# Minibinder changes against a Chitinophagaceae sigma-70 factor

A tryptophan, flanked by leucines on one helix, marked one end of the binding site on this RNA polymerase sigma-70 factor from Chitinophagaceae. The site also held an aromatic patch, an acidic stretch and a separate group of hydrophobic side chains. All structures and binding effects described here were computed, not measured.

Target sequence: MPFIHLLKQSSLSTRTFTSFELPLKRLALLPHLHASELLQRIGATDDVAAYKELFLRYYERLQAFAAHITQNQFTAEEVVSDVFLRIWLNRTRLGSIDNPQLYLYIAVRNAALNARDKERRHAHRPDSELGELAAGAASDPVQLLLGRETGGLLQSLIRSLPEQCRIILRLVKEEGLRYKEVADLLGISVKTVESQMSIALRRINRGLQPKGETSLN

Starting minibinder, 93 residues: MEERKKELFELARELLALSKKNGNDDFEFIFERVREIFRKGKEYLENHSGDEDAEIYLDIHVEYYIDKFKKLLKILKKEEKKKKKKKKKKKKK

The two are predicted to dock like this:
Amino acid sequence: MPFIHLLKQSSLSTRTFTSFELPLKRLALLPHLHASELLQRIGATDDVAAYKELFLRYYERLQAFAAHITQNQFTAEEVVSDVFLRIWLNRTRLGSIDNPQLYLYIAVRNAALNARDKERRHAHRPDSELGELAAGAASDPVQLLLGRETGGLLQSLIRSLPEQCRIILRLVKEEGLRYKEVADLLGISVKTVESQMSIALRRINRGLQPKGETSLN
Amino acid sequence: MEERKKELFELARELLALSKKNGNDDFEFIFERVREIFRKGKEYLENHSGDEDAEIYLDIHVEYYIDKFKKLLKILKKEEKKKKKKKKKKKKK
């Protein structure tokens, strides 16, 4: 029998090998890894450190996104926590995910819509209502206070944007989603994404300009 | 894990005490969030008794909130110092 048969029977050695040989180097590199690499490590080697990095990187952004759909901060936190639990429980199925950011946002959107519909029972909402919800979600007081400490001027300007503008700006600039992907995710037209991006960028540029230069233009 | 859970509850108690001392009730939800995390974790453990996956679920939430609460305490203490400086200026005038 070929050597390959013995290697397949030693599944424990695969996990021990990965966890045992590179623990400190993997921890030092985790903040720089692409989300697809984190998901691959989670699925292939049960990498708890990669799972924690994925959680720390996306939890707040996904929770803010979910809150725009659920209109309830506690429900939004529960939705995102349940998505992360499902990612861990189904981790062996995570294989090759082409766009991990889009995967996470779709999973959270679907869970948030389901949670919202469960609370309403009789609500039918067309895709355009997702765009309206993006404009009206409630603020998290803890995140507002943390933003003042950690964000500086740019993050303060982003937080001051209308809610729909802020969500779209973060999806495009922070997550790297294309306008079509954002439009599909939010249930709005590509034209709306373009106009909201234009508004967001214009307001940020105005706030970043030195005060003396504003009067010259 | 149990020591990290104790740290989380101690941080939450300190946050609430500082918030109430300053007349700010914005942080009452902190205890509700902590209770909800542990209630859900306990419910999951009861359904999957001894499940390592339930412990990982709890571990990531505990670590996240410890970090978040430490940062928030720093902010509240900084704001308390600013209020004390303002009161001293008003008394001198």

The binder faced the target with its second and third helices. Each step changed the reference, the best design so far, beginning with the starting sequence.

## Step 1: Y to W at position 44, H to W at 61, Y to H at 64

A quick pass on these three changes suggested that they hurt binding. In the reference, binder Y44 lay against target L85 and L89, binder H61 hydrogen-bonded to target S81, and binder Y64 covered target F55, L56, Y59 and E60. The variant could not be placed reliably, so no single change could be blamed, and it was dropped.

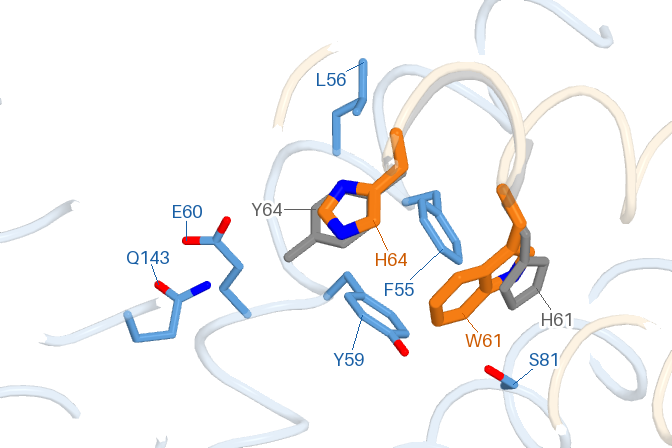
Y to H at position 64 and H to W at 61, overlaid on the earlier pose near target F55, Y59 and S81, with old side chains gray, new ones orange and target residues blue. These views use one predicted model apiece and draw its polar contacts as dashes; a bond that most other predictions lack is treated as absent in the text.

## Step 2: D to A at position 26, H to E at 61, L to A at 72

This trio, compared with the reference, was predicted to reduce affinity. Binder D26, in a loop, had no lasting target contact, while H61 met target F55 and S81, and binder L72 touched target V142 and L145. Again no dependable pose emerged to explain the loss, and the reference stayed.

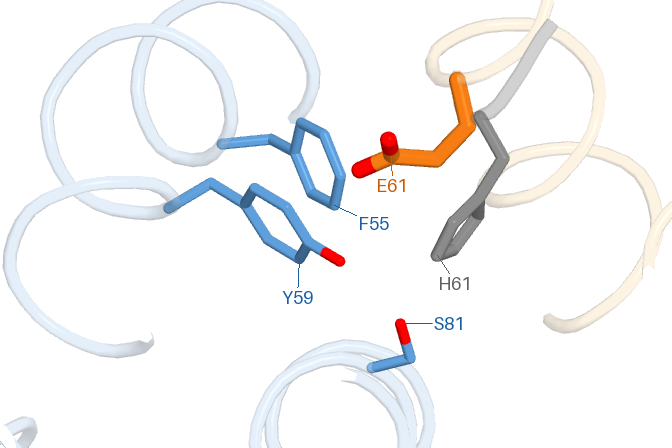
H to E at position 61, overlaid on the earlier pose near target F55, Y59 and S81.

## Step 3: D to E at position 26

Modelled binding with D to E at position 26 improved greatly. Glutamate kept the charge but added a methylene, and it reached target P141. The pose shifted: binder I37 met target E77 and binder L45 met target L85 and L89, while binder F27 left target L145 and binder R33 left target E77. The gain may have owed as much to this reseating as to the new contact. The variant became the reference.

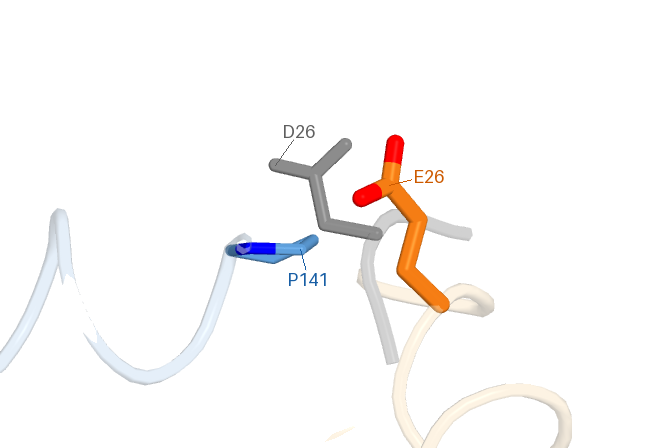
D to E at position 26, with target P141.

## Step 4: H to E at position 61

All told, the variant with H to E at position 61 was predicted to bind far more weakly. The histidine, on helix 3, had rested on target F55 and hydrogen-bonded to target S81. No trustworthy pose was found with glutamate. A negative charge near the acidic stretch may have been hard to accommodate in this particular reference, which was kept.

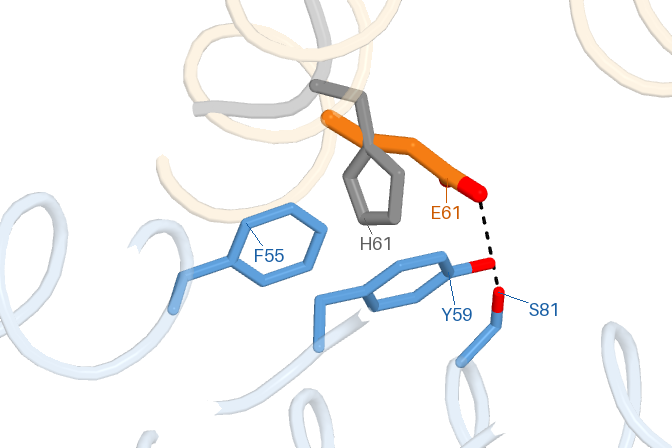
H to E at position 61, with target F55, Y59 and S81.

## Step 5: L to A at position 8, K to R at 40, K to A at 86

On a quick pass, these changes seemed to hurt predicted binding. Binder positions 8 and 86 made no steady target contact before or after. On helix 2, the salt bridge from K40 to target E78 gave way to one from R40 to target D82. Binder I30 and I37 also lost their hold on target V142 and E77, respectively. None of the changes was kept.

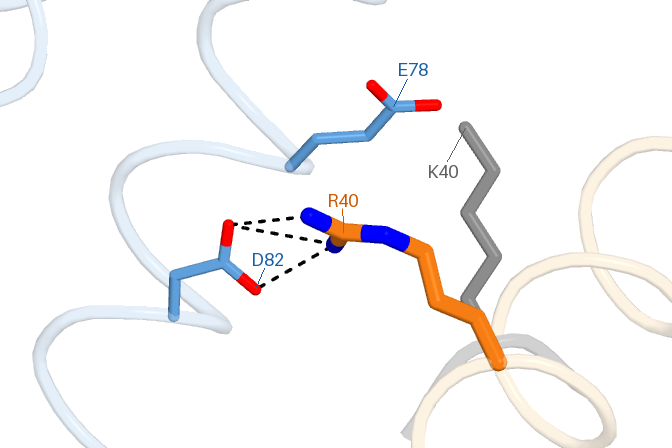
K to R at position 40, with target E78 and D82.

## Step 6: Y to W at position 44

Y to W at position 44, compared with the reference, was predicted to reduce affinity sharply. Both rings lay on target L85, but the neighbouring binder L45 lost target L85 and L89, and several contacts reverted to those of the starting design. In this setting, the larger indole may have undone the seating gained in step 3. Tyrosine was retained.

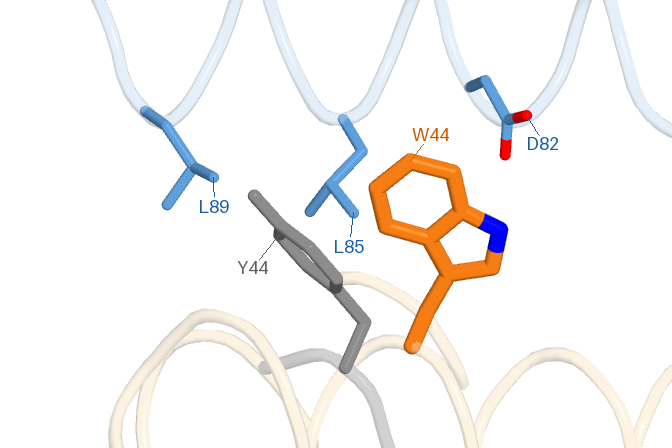
Y to W at position 44, with target D82, L85 and L89.

## Step 7: K to R at position 40

Computed binding with K to R at position 40 alone worsened. Arginine bridged both target E78 and D82, where lysine had bridged only E78, but binder F27 and I30 came away from target V142. An extra salt bridge, often worth little when exposed to water, perhaps failed to repay the lost packing. Lysine stayed.

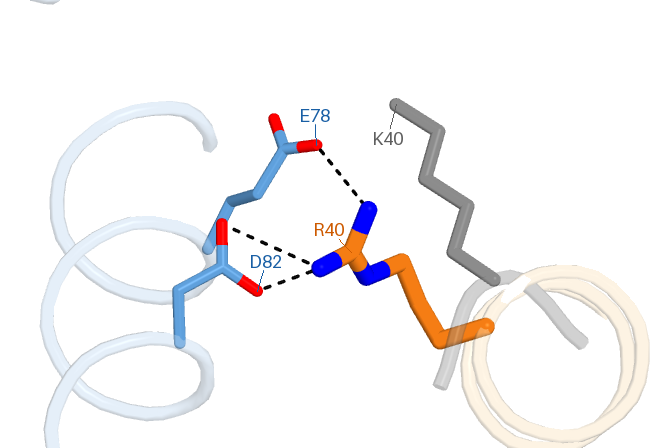
K to R at position 40, with target E78 and D82.

## Step 8: Y to H at position 64

All told, the variant with Y to H at position 64 was expected to bind much like the reference. The smaller ring still lay on target F55 and Y59, but gave up target L56 and the hydrogen bond to target E60. Those outer contacts appeared dispensable, or were offset by new ones such as binder Y65 bonding to target E77. The reference was unchanged.

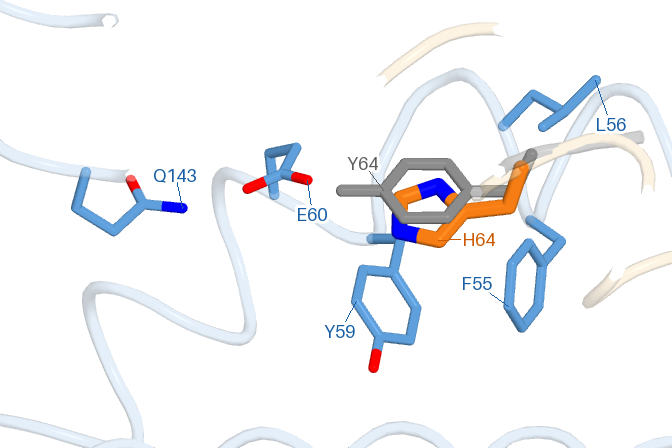
Y to H at position 64, with target F55, L56, Y59 and E60.

## Step 9: D to I at position 53

A quick pass on D to I at position 53 predicted serious harm to binding. The aspartate, early in helix 3, had hydrogen-bonded to target W88. Isoleucine touched target W88 and L85 but could not make that bond. The pose moved, and helix 2 lost contacts with target F74, E77 and E78. The polar link probably helped hold the binder in register, and the change was discarded.

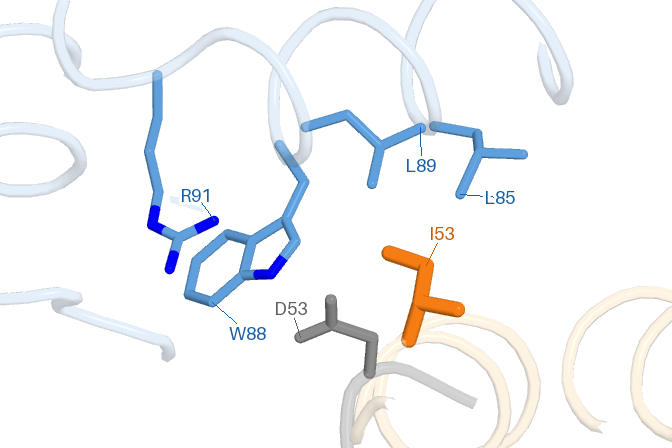
D to I at position 53, with target L85, W88, L89 and R91.

## Step 10: E to R at position 36, A to V at 54, L to A at 72

This set, compared with the reference, was predicted to enhance affinity greatly. Binder E36 had only grazed target E78, a like charge, whereas R36 formed a salt bridge with it and lay along target F74. Position 54 had no steady contact either way, and A72 merely brushed the target V142 and L146 that leucine had pressed against. Binder R33 gained a hydrogen bond to target Q73, while binder K40 lost its bridge to E78.

The charge reversal offered a plausible explanation, but it was never tested alone. All three changes entered the reference.

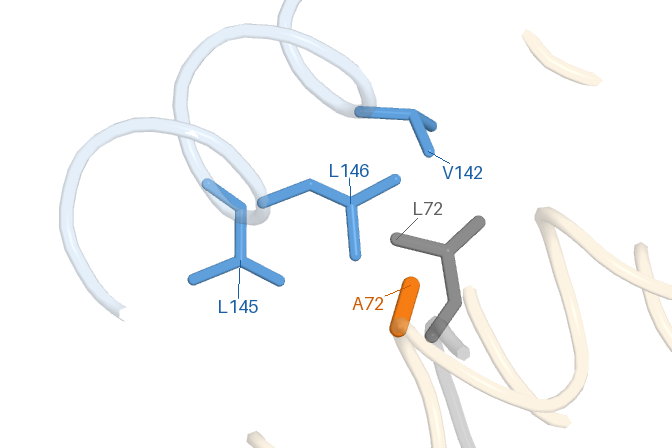
L to A at position 72, with target V142, L145 and L146.

## Step 11: I to L at position 60

Predicted binding with I to L at position 60 held. Both isomers sat against target Y51, K52 and F55, although binder I56 slipped off target V48. This spot seemed to accept either branching pattern at the same size. Isoleucine was kept.

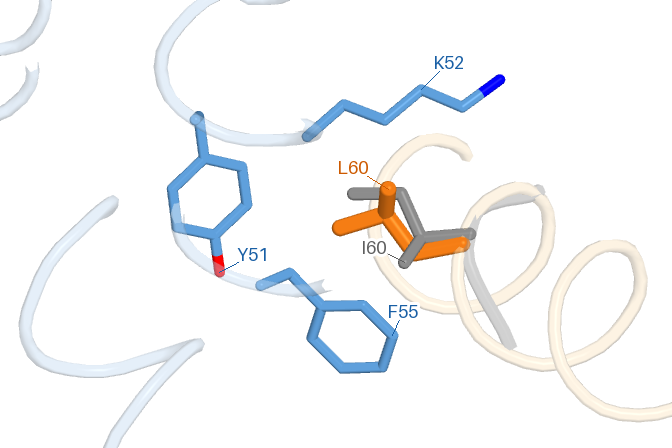
I to L at position 60, with target Y51, K52 and F55.

## Step 12: H to Q at position 61, E to Y at 63, Y to M at 64

All told, this variant was predicted to bind much more weakly. Binder Q61 preserved the histidine's contacts with target F55 and S81. Binder Y63 traded a salt bridge with target K52 for packing against K52 and L56, and binder M64 stayed on target F55 and Y59 without bonding to target E60. Helix 2 also loosened from target F74 and Q73. The individual effects could not be separated here, and the set was dropped.

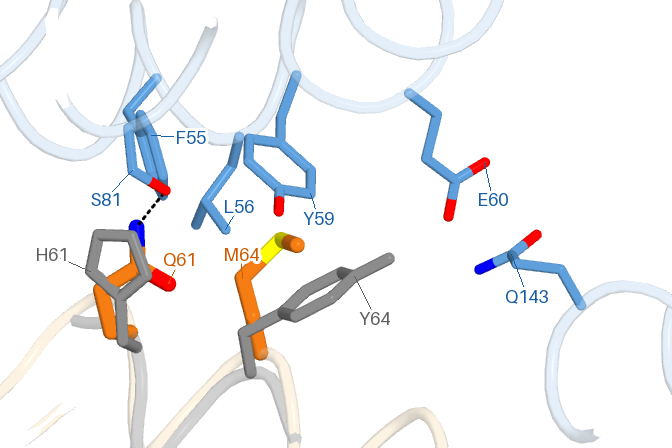
Y to M at position 64 and H to Q at 61, with target F55, Y59, E60 and S81.

## Step 13: Y to F at position 44, I to V at 56, I to F at 60

On a quick pass, these changes seemed to hurt modelled binding badly. Lacking a hydroxyl, binder F44 lost the hydrogen bonds that Y44 now made to the side chain and backbone of target D82. The shorter binder V56 kept target V48 but lost Y51 and W88, while binder F60 exchanged target F55 for V48. Any of these losses could have contributed, and the reference stayed.

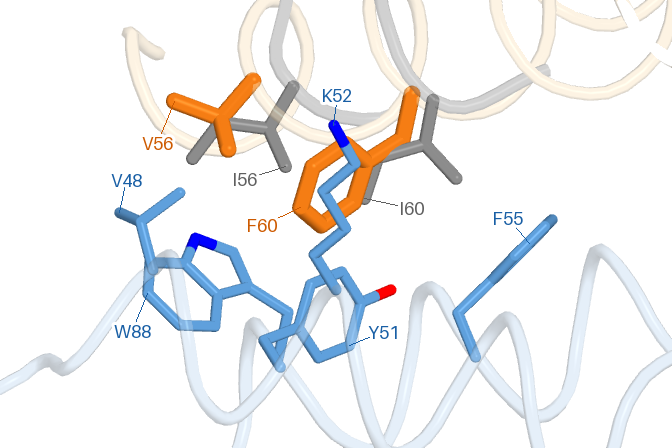
I to F at position 60 and I to V at 56, with target V48, Y51, F55 and W88.

## Step 14: Y to M at position 64

Y to M at position 64, compared with the reference, was predicted to preserve affinity. Methionine covered target F55, L56 and Y59, and although the hydrogen bond to target E60 went, binder K68 formed a salt bridge there. A ring thus seemed optional, and the loss in step 12 more likely involved position 61, position 63 or the combination. Tyrosine remained.

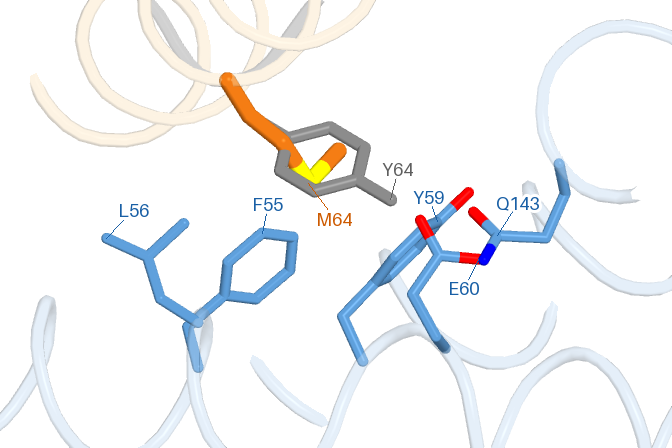
Y to M at position 64, with target F55, L56, Y59 and E60.

## Step 15: D to E at position 53, I to K at 60, K to R at 68

Computed binding with these changes worsened greatly. In the reference, binder D53 bonded to target W88, binder I60 sat against target Y51, K52 and F55, and binder K68 engaged target D140 and Q143. The variant had no reliable pose. Putting a positive charge among aromatic rings and beside target K52 was a possible cause, though not an isolated one. The set was discarded.

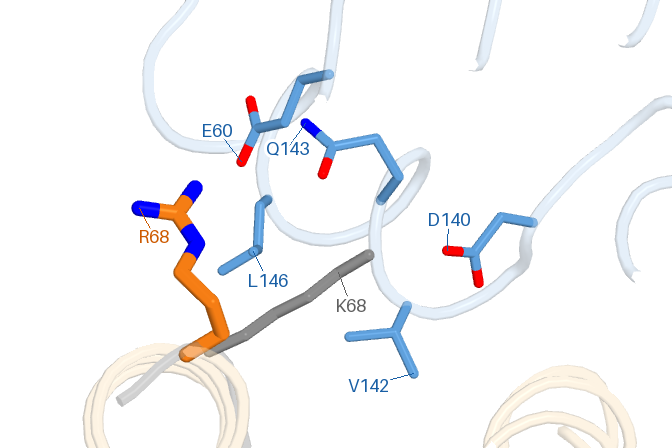
K to R at position 68, overlaid on the earlier pose near target D140, V142, Q143 and L146.

## Step 16: L to I at position 15, Y to W at 44, H to E at 61

All told, this variant was predicted to bind more strongly. Binder position 15, on helix 1, still had no steady target contact. Binder W44 kept L85 and a hydrogen bond to D82 on the target, and added S81. Binder E61 stayed on target F55 and switched its hydrogen bond from S81 to Y59, despite lying near the like-charged target E77. Binder Y57 gained target Y51 and F55, and binder D53 bridged to target R91.

The changes at 44 and 61 had each been predicted to be very harmful alone in an earlier reference. Their pairing, the change at 15 or the changes from step 10 may have made the difference. All three were carried forward.

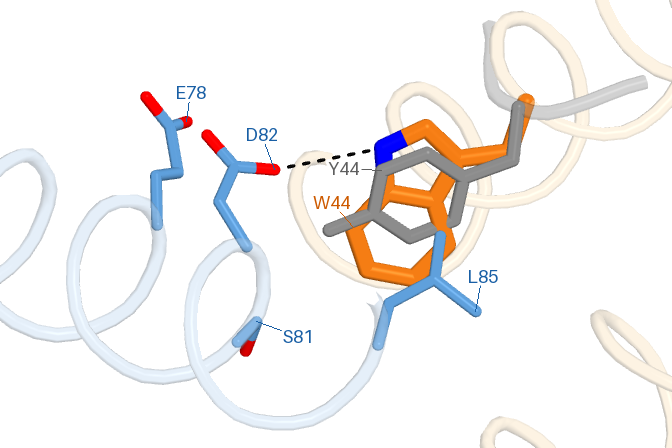
Y to W at position 44, with target S81, D82 and L85.

## Step 17: D to P at position 25, S to G at 49, I to V at 75

A quick pass suggested that these changes left predicted binding about the same. Binder loop positions 25 and 49 had no steady target contact in either form. Binder V75 kept target L145 and E149 but lost L146, which binder K71 picked up, perhaps in compensation. The reference stood.

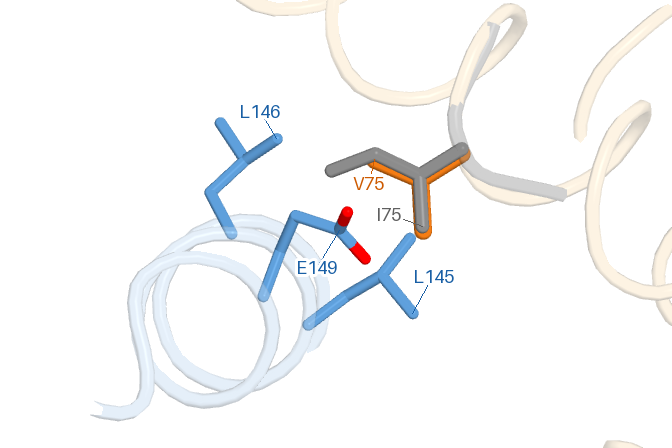
I to V at position 75, with target L145, L146 and E149.

## What the predictions favored

The best design came from step 16 and also carried the changes from steps 3 and 10. It had a confidently modelled interface and was predicted to bind far better than the start.

Final sequence: MEERKKELFELAREILALSKKNGNDEFEFIFERVRRIFRKGKEWLENHSGDEDVEIYLDIEVEYYIDKFKKALKILKKEEKKKKKKKKKKKKK

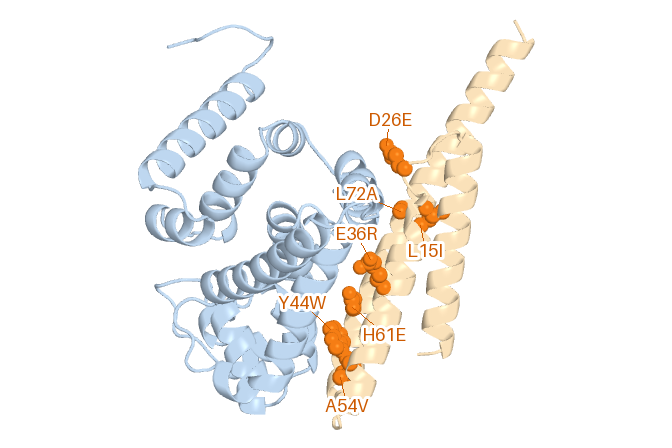
The whole final complex, with the target pale blue, the binder pale orange and side chains that differ from the start as orange spheres.

Along helix 3, the predictions favored aspartate at 53 to hydrogen-bond with target W88, followed by hydrophobic I56, Y57 and isoleucine or leucine at 60 over the patch around target Y51 and F55. Position 64 accepted tyrosine, histidine or methionine. Farther along, binder K68 paired with target D140, while binder F27, F69, I75 and L76 covered the group around target V142, L145 and L146. In the loop, glutamate was strongly preferred to aspartate at 26.

On helix 2, the favored design offered positive R33, R36 and K40 to target D140, E78 and E77, respectively, with binder F29 against target F74. Position 44 carried a ring able to lie on target L85 and donate a hydrogen bond to target D82.

The predictions argued against isoleucine at 53 and arginine at 40 and, less certainly, against shrinking 56, placing lysine or phenylalanine at 60, or losing the donor at 44. Tryptophan at 44 and glutamate at 61 were favored only together in the later design, and were best avoided as lone changes.